Client: Which surface of the target, thioredoxin, does this minibinder cover?

Target: MSDHIKTVTDASFEQDVINSSKPVLVDFWAEWCGPCRALTPILEEVAATHSKDMTFAKINIDENPQAPAKFGVMSIPTLILFKNGQVEAVKMGLLSKSQLSAFVESNL

Starting binder: GEEEEKLERIKEKLMEMAKEIFNRMAKELGADLELEGVNVKLRRESSGEYVFMIFLALADPYGEPSKEDYEKLRRIHKRIVEAAREYLKQQ

This is the structural model for those sequences.
């Protein structure tokens, strides 16, 4: 379990994501999703660099169906950036470390 | 039980349909998207109505998806959902 990535649930989403004082990047994932598992170590690397400026979170869509339904998640992996409780940006599919870093840095 | 077996058969059929539609439309639309897997969440409510969600796992992209590829994915997913609804009406 990464020290830099917060696990969120449908029950905690309002508190952990919507009411967060920092931007929150949420990774929608599932165990059956190979590309999702491949993204995790990349997310951990980027989170280690940027955790002071952004909260990095993961939500398992099998265990937490409400958030993906609410935000229209149709494919995984999907990253949704929240600022002040609002969707600021959406990225889908597996990203390289450089792609993810660029995405994060452009939205700080 | 028989209800659980029926739900599993329906889920398997919906997954097959989703893969078929994705592959055909991705080719037709020229989408630079590769499907790695599909999962279907399916349950039957007490009213008898089916509630479902279809999730697509995209394989390792060879670059950042363009806005055009995202729009093509949206169109593909919409068609998959429509086909699933039609199939479920018969169940």
């Amino acid at each position: 379990m990464s020290d830099h990535i917060k696990t969120v649930t449908d029950a905690s989403f309002e508190q952990d994501v919507i009411n967060s004082s920092k931007p929150v990047l949420v990774d929608f994932w599932a165990e059956w999703c190979g590309p999702c598992r491949a993204l995790t170590p990349i997310l951990e690397e980027v989170a280690a660099t940027h955790s002071k400026d952004m909260t990095f979170a993961k939500i398992n869509i099998d265990e937490n169906p409400q958030a993906p339904a609410k935000f229209g998640v149709m494919s995984i992996p999907t990253l949704i950036l929240f600022k002040n409780g609002q969707v600021e940006a959406v990225k889908m599919g597996l990203l390289s470390k450089s792609q993810l870093s660029a995405f994060v840095e452009s939205n700080l | 039980g028989e209800e659980e077996e029926k739900l599993e058969r329906i889920k398997e059929k919906l997954m097959e349909m989703a893969k078929e539609i994705f592959n055909r439309m991705a080719k037709e639309l020229g989408a630079d998207l590769e499907l790695e897997g599909v999962n279907v969440k399916l349950r039957r409510e007490s009213s008898g109505e089916y509630v479902f969600m279809i999730f697509l796992a995209l394989a390792d992209p060879y670059g950042e998806p363009s806005k055009e590829d995202y729009e093509k994915l949206r169109r593909i997913h919409k068609r998959i959902v429509e086909a699933a609804r039609e199939y479920l009406k018969q169940q």

Consultant: Mainly the loops around target Trp32, Met74 and Met92, with a binder strand pairing against the backbone of target Met74 and Ile76. All structures and outcomes here are computed, not measured.

Client: Binder Ile54 grazes target Met74, and binder Leu56 rests on target Ser75. Does p.Ile54Val/p.Leu56Ala outperform the parent sequence, meaning the best so far?

Consultant: No, they are predicted to perform alike, so the parent stays. Alanine loses the Ser75 contact but keeps both backbone hydrogen bonds, which may matter more.

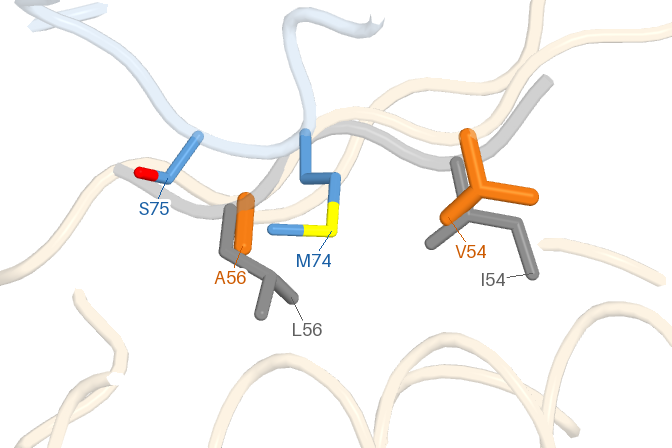
The p.Ile54Val/p.Leu56Ala edits, with old side chains gray, new ones orange, and target Met74 and Ser75 blue. Here and below, any dashes link polar atoms that lie close in one sampled model; the text goes by what most predictions agree on, which may be fewer bonds.

Client: Binder Lys41 forms a salt bridge with target Asp62. I need binding at least as good as the parent's. Does p.Lys41Leu clear that bar?

Consultant: Yes, it surpasses it in prediction and is carried forward. Leucine packs against that aspartate, apparently outweighing the exposed salt bridge, although binder Leu73 leaves target Met92.

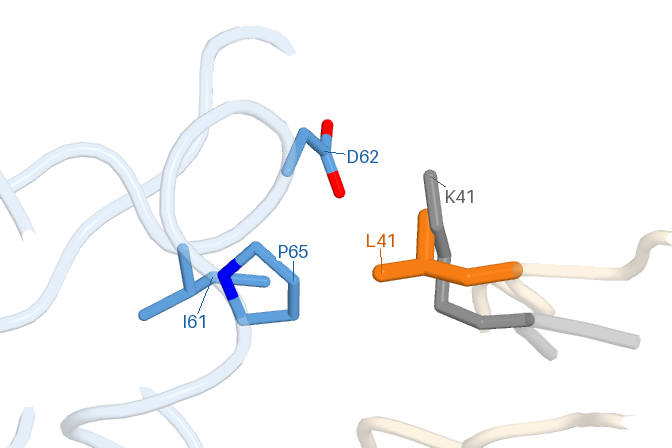
The p.Lys41Leu edit beside target Ile61, Asp62 and Pro65.

Client: Binder Leu41 now touches target Asp62, and binder Pro65 skims target Met92. How would binding shift with p.Leu41Lys/p.Pro65Met?

Consultant: It is expected to weaken, so the parent stays. No reliable pose emerges, but undoing the favorable leucine plausibly contributes.

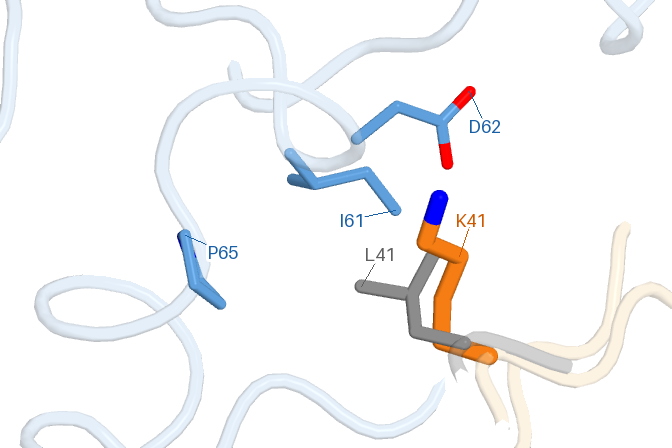
The p.Leu41Lys edit beside target Ile61, Asp62 and Pro65.

Client: Binder Leu73 and Arg74 lie against target Met74. Does p.Leu73Lys/p.Arg74Tyr weaken the interaction?

Consultant: Yes, the modelled interaction weakens, and both edits are dropped. The new contacts are uncertain; a charge replacing leucine may suit the greasy methionine poorly.

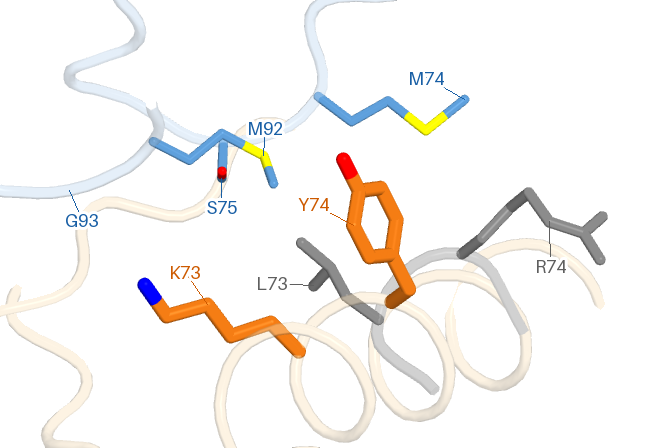
The p.Leu73Lys/p.Arg74Tyr edits near target Met74 and Met92.

Client: Binder Tyr70, in a helix, packs against target Met92, which binder Pro65 only brushes. With p.Pro65Met/p.Tyr70Glu, is binding tightened or loosened?

Consultant: Greatly tightened, by the look of the prediction, making this the parent sequence. Both new residues pack against Met92. A flexible methionine may fit there better than proline, though neither edit is isolated.

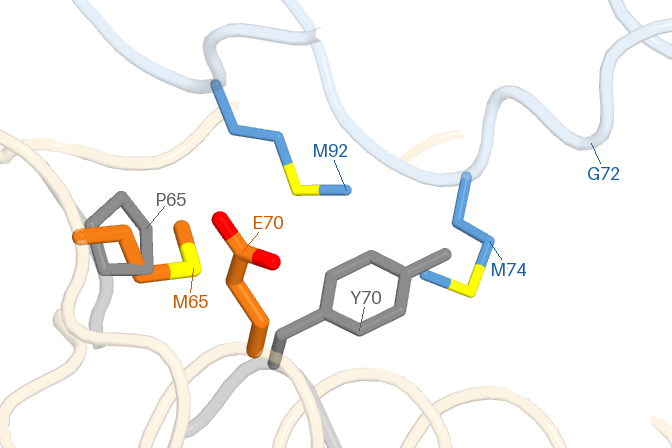
The p.Pro65Met/p.Tyr70Glu edits near target Met74 and Met92.

Client: Binder Asn39 touches target Trp32 and hydrogen-bonds to target Asp62, where binder Leu41 sits. Tell me whether p.Asn39Arg/p.Leu41Ser leaves binding better or worse.

Consultant: Far worse, as computed, so the parent stands. Arginine keeps the tryptophan contact without the hydrogen bond, and serine makes no lasting contact. Releasing the aspartate at both positions probably hurts.

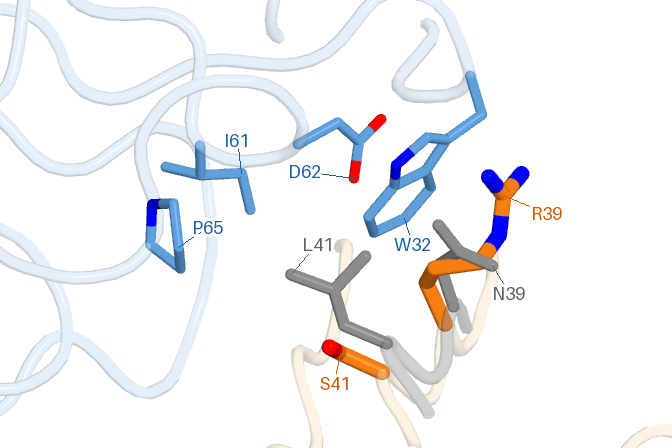
The p.Asn39Arg/p.Leu41Ser edits near target Trp32 and Asp62.

Client: Binder Gly37 grazes target Trp32, while binder Leu58 touches target Ser75 and pairs with target Ile76. Does p.Gly37Ile/p.Leu58Gln outperform the parent sequence?

Consultant: No, it is predicted to underperform badly and is discarded. Without a trustworthy pose, crowding by isoleucine and lost leucine packing are only guesses.

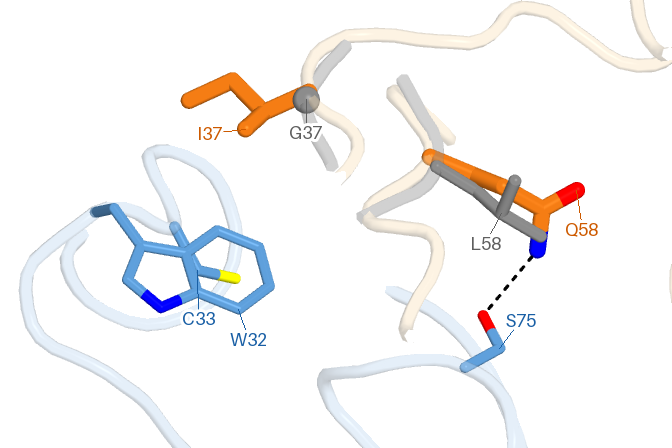
The p.Gly37Ile/p.Leu58Gln edits near target Trp32, Cys33 and Ser75.

Client: Binder Met53 covers target Pro65 and Ala69; binder Ala57 nestles against target Trp32 and Cys33. Does p.Met53Arg/p.Ala57Gln at least match the parent?

Consultant: No, it falls far short in prediction and is dropped. Arginine retains only Ala69, and glutamine merely brushes target Trp32, Pro35 and Ile76. Binder Glu36, Asn39 and Leu56 also lose contacts, suggesting that added bulk pries the strands off the target.

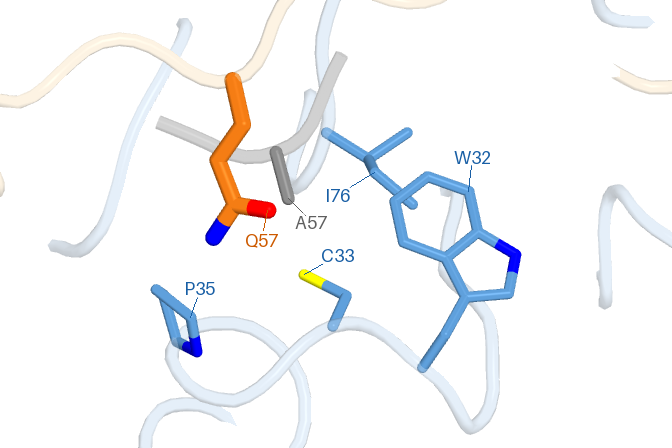
The p.Ala57Gln edit among target Trp32, Cys33, Pro35 and Ile76.

Client: Binder Glu36 leans on target Pro35. How would binding shift with p.Glu36Gln?

Consultant: Predicted binding hardly moves, so glutamate stays. Glutamine keeps the contact and adds a hydrogen bond to the backbone of target Gly34. The charge seems dispensable.

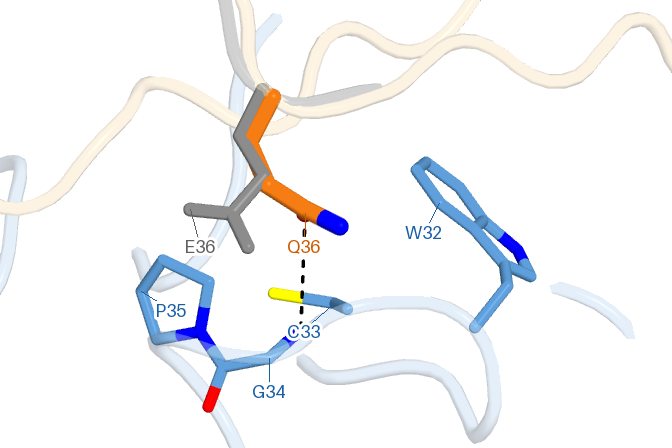
The p.Glu36Gln edit beside target Gly34 and Pro35.

Client: Binder Val38 skims target Trp32, and binder Phe55 sits among target Trp32, Ile61 and Pro68. Does p.Val38Ala/p.Phe55Asp weaken the interaction?

Consultant: Yes, severely in the model, so neither is kept. Aspartate reaches only Ile61, and binder Met53 loses target Pro65. Trading an aromatic ring for a charge in this hydrophobic patch is the likely cost, though the alanine may contribute.

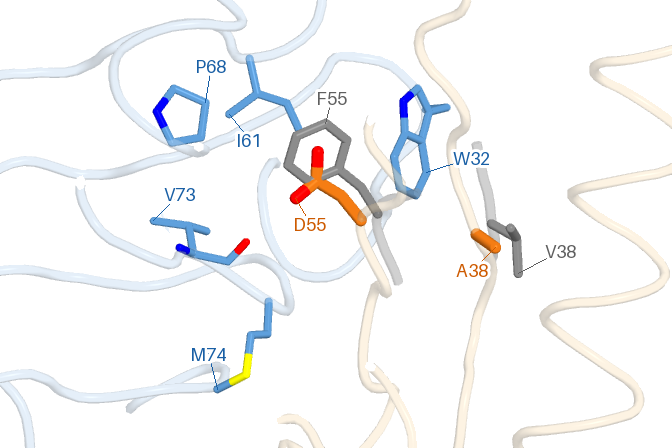
The p.Val38Ala/p.Phe55Asp edits near target Trp32, Ile61 and Pro68.

Client: Binder Leu41 meets target Asp62, and binder Ile54 hardly reaches target Met74. Does p.Leu41Val/p.Ile54Val tighten or loosen binding?

Consultant: It loosens predicted binding, so the parent remains. Binder Val54 still grazes the methionine, while Val41 has no stable contact, probably being too short.

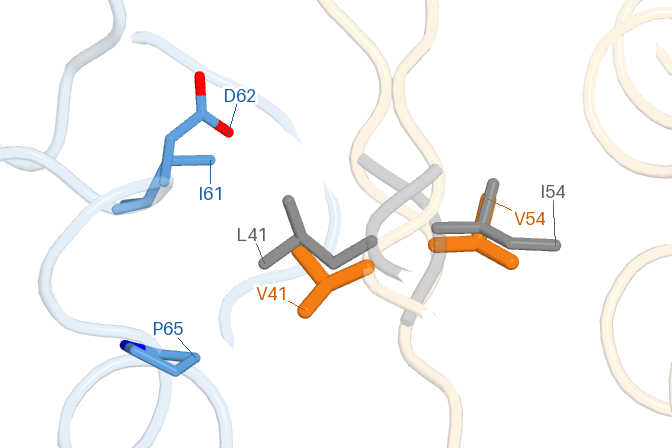
The p.Leu41Val/p.Ile54Val edits with target Ile61, Asp62 and Pro65.

Client: Binder Tyr62, in a loop, touches target Ile42, Leu94, Leu95 and Ser96, with a backbone hydrogen bond to target Gln99. Pairing its replacement with that edit at binder Ile54, is p.Ile54Val/p.Tyr62Asp better or worse?

Consultant: Better, as modelled, and both are carried forward. Aspartate keeps the hydrogen bond but loses the packing, and valine still only skims target Met74. These contacts don't explain the gain.

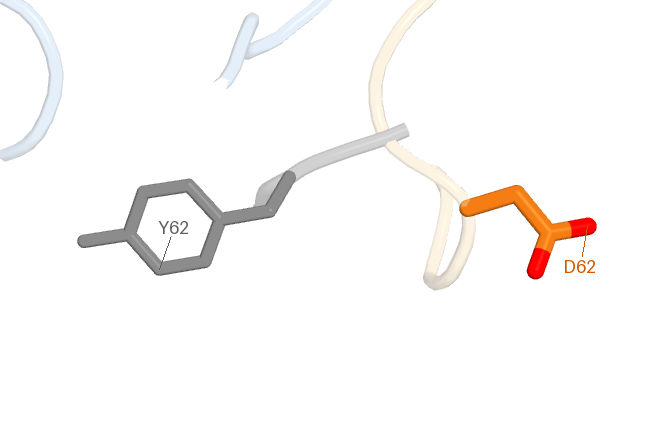
The p.Tyr62Asp edit, with the old binder laid onto the new pose and no target residue near enough to draw.

Client: Binder Leu56 and Leu58 both touch target Ser75. Does p.Leu56His/p.Leu58Met outperform the parent sequence?

Consultant: No, it is computed to underperform and is set aside. Backbone pairing survives, histidine still touches Ser75, and binder Phe55 gains target Met74. Binder Met58 loses the serine, so leucine's branched shape may fit better.

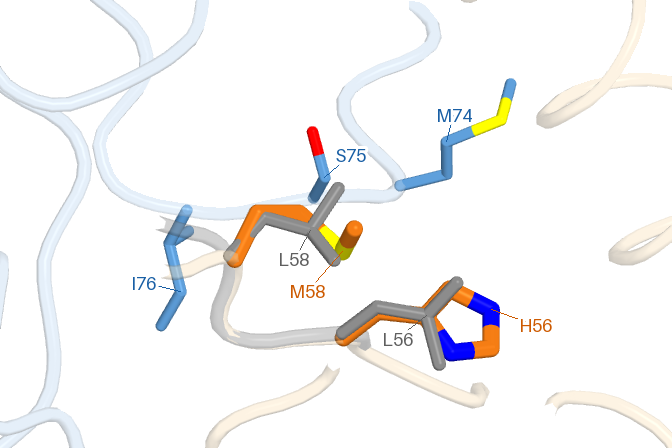
The p.Leu56His/p.Leu58Met edits along target Met74, Ser75 and Ile76.

Client: Binder Asp60 has no persistent target contact. Is p.Asp60Ala at least as good as the parent?

Consultant: Yes, it is predicted to surpass it and becomes the parent. Alanine makes no steady contact either, so any benefit is presumably indirect, perhaps through loop shape or reduced negative charge.

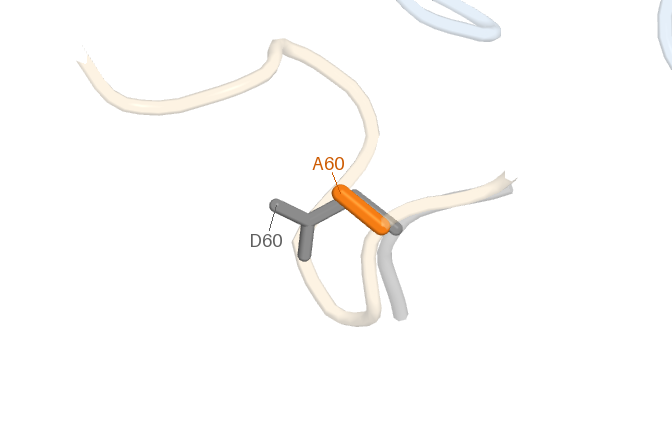
The p.Asp60Ala edit, with no target residue close enough to show.

Client: Binder Glu36 rests on target Pro35, which binder Ala59 just brushes. How would binding shift with p.Glu36His/p.Ala59Val?

Consultant: It is expected to strengthen, and both edits are kept. Histidine and valine each pack against the proline. Fuller coverage of its ring may help, though neither edit can take sole credit.

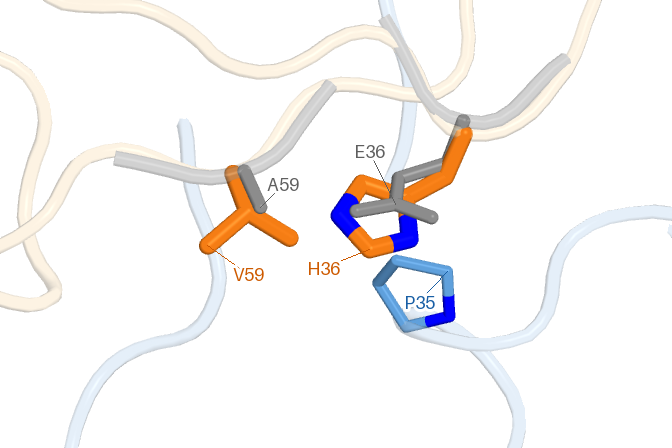
The p.Glu36His/p.Ala59Val edits beside target Pro35.

Client: Binder Arg74 lies against target Met74. Does p.Arg74Leu weaken the interaction?

Consultant: No, the modelled interaction is essentially unaffected, and arginine stays. Leucine makes the same contact, suggesting that nonpolar packing matters more here than charge.

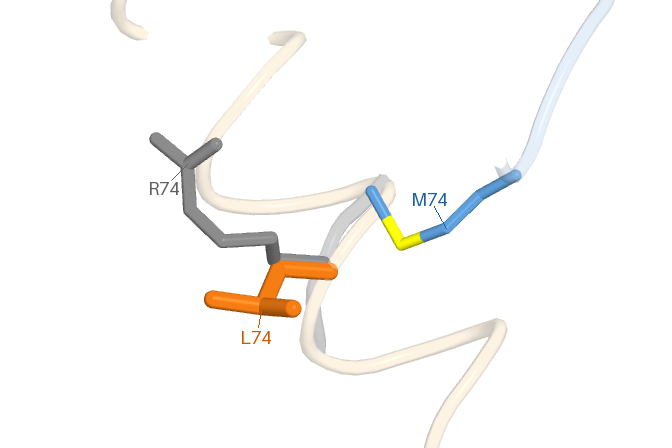
The p.Arg74Leu edit beside target Met74.

Client: Binder His36 touches target Pro35, while binder Ser66 has no regular target partner. With p.His36Asp/p.Ser66Thr, is binding tightened or loosened?

Consultant: Seemingly neither, in prediction, so the parent stands. Aspartate keeps the proline contact and hydrogen-bonds to the backbone of target Gly34; threonine stays unengaged. That bond may merely replace one with water.

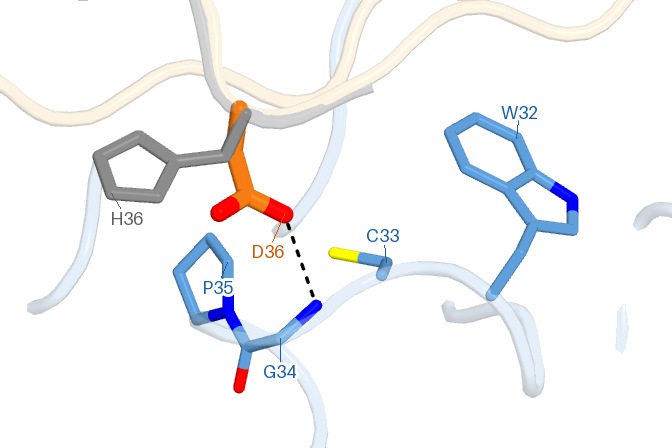
The p.His36Asp edit beside target Gly34 and Pro35.

Client: Which variant ranks best overall?

Consultant: The one carrying p.Glu36His/p.Lys41Leu/p.Ile54Val/p.Ala59Val/p.Asp60Ala/p.Tyr62Asp/p.Pro65Met/p.Tyr70Glu. It is predicted to bind far better than the start, with a confidently modelled interface.

Its sequence: GEEEEKLERIKEKLMEMAKEIFNRMAKELGADLELHGVNVLLRRESSGEYVFMVFLALVAPDGEMSKEDEEKLRRIHKRIVEAAREYLKQQ

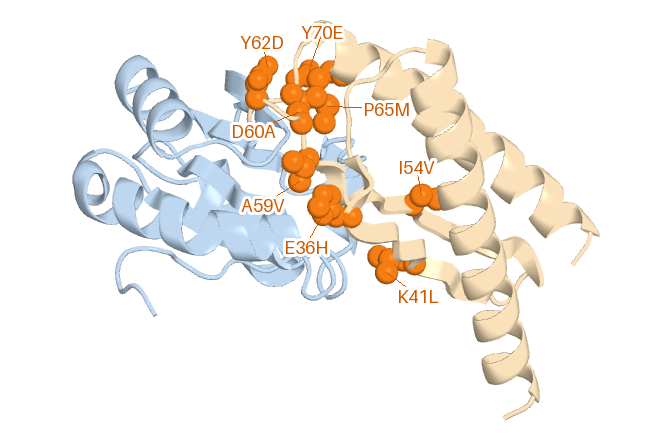
The whole final complex, target pale blue and binder pale orange, with side chains that differ from the start as orange spheres.

Client: What does this target want from a binder?

Consultant: The predictions favor a strand whose Leu56 and Leu58 pair with the target backbone at Met74 and Ile76. Against target Trp32, they favor aromatic Phe55 and small Ala57, with Met53 covering the nearby target helix. Target Asp62 suits a hydrogen-bonding Asn39 and a side chain with leucine's reach at binder position 41.

Around that core, they favor packing: binder His36 and Val59 on target Pro35, binder Leu73 on target Met74, and binder Met65 and Glu70 on target Met92. Binder positions 36 and 74 tolerate some variety, and alanine is preferred to aspartate at 60.

Judging mostly from paired edits, the predictions argue against charges at binder positions 53, 55 and 73, bulk at 37 and 57, short side chains at 41, and replacing Leu58.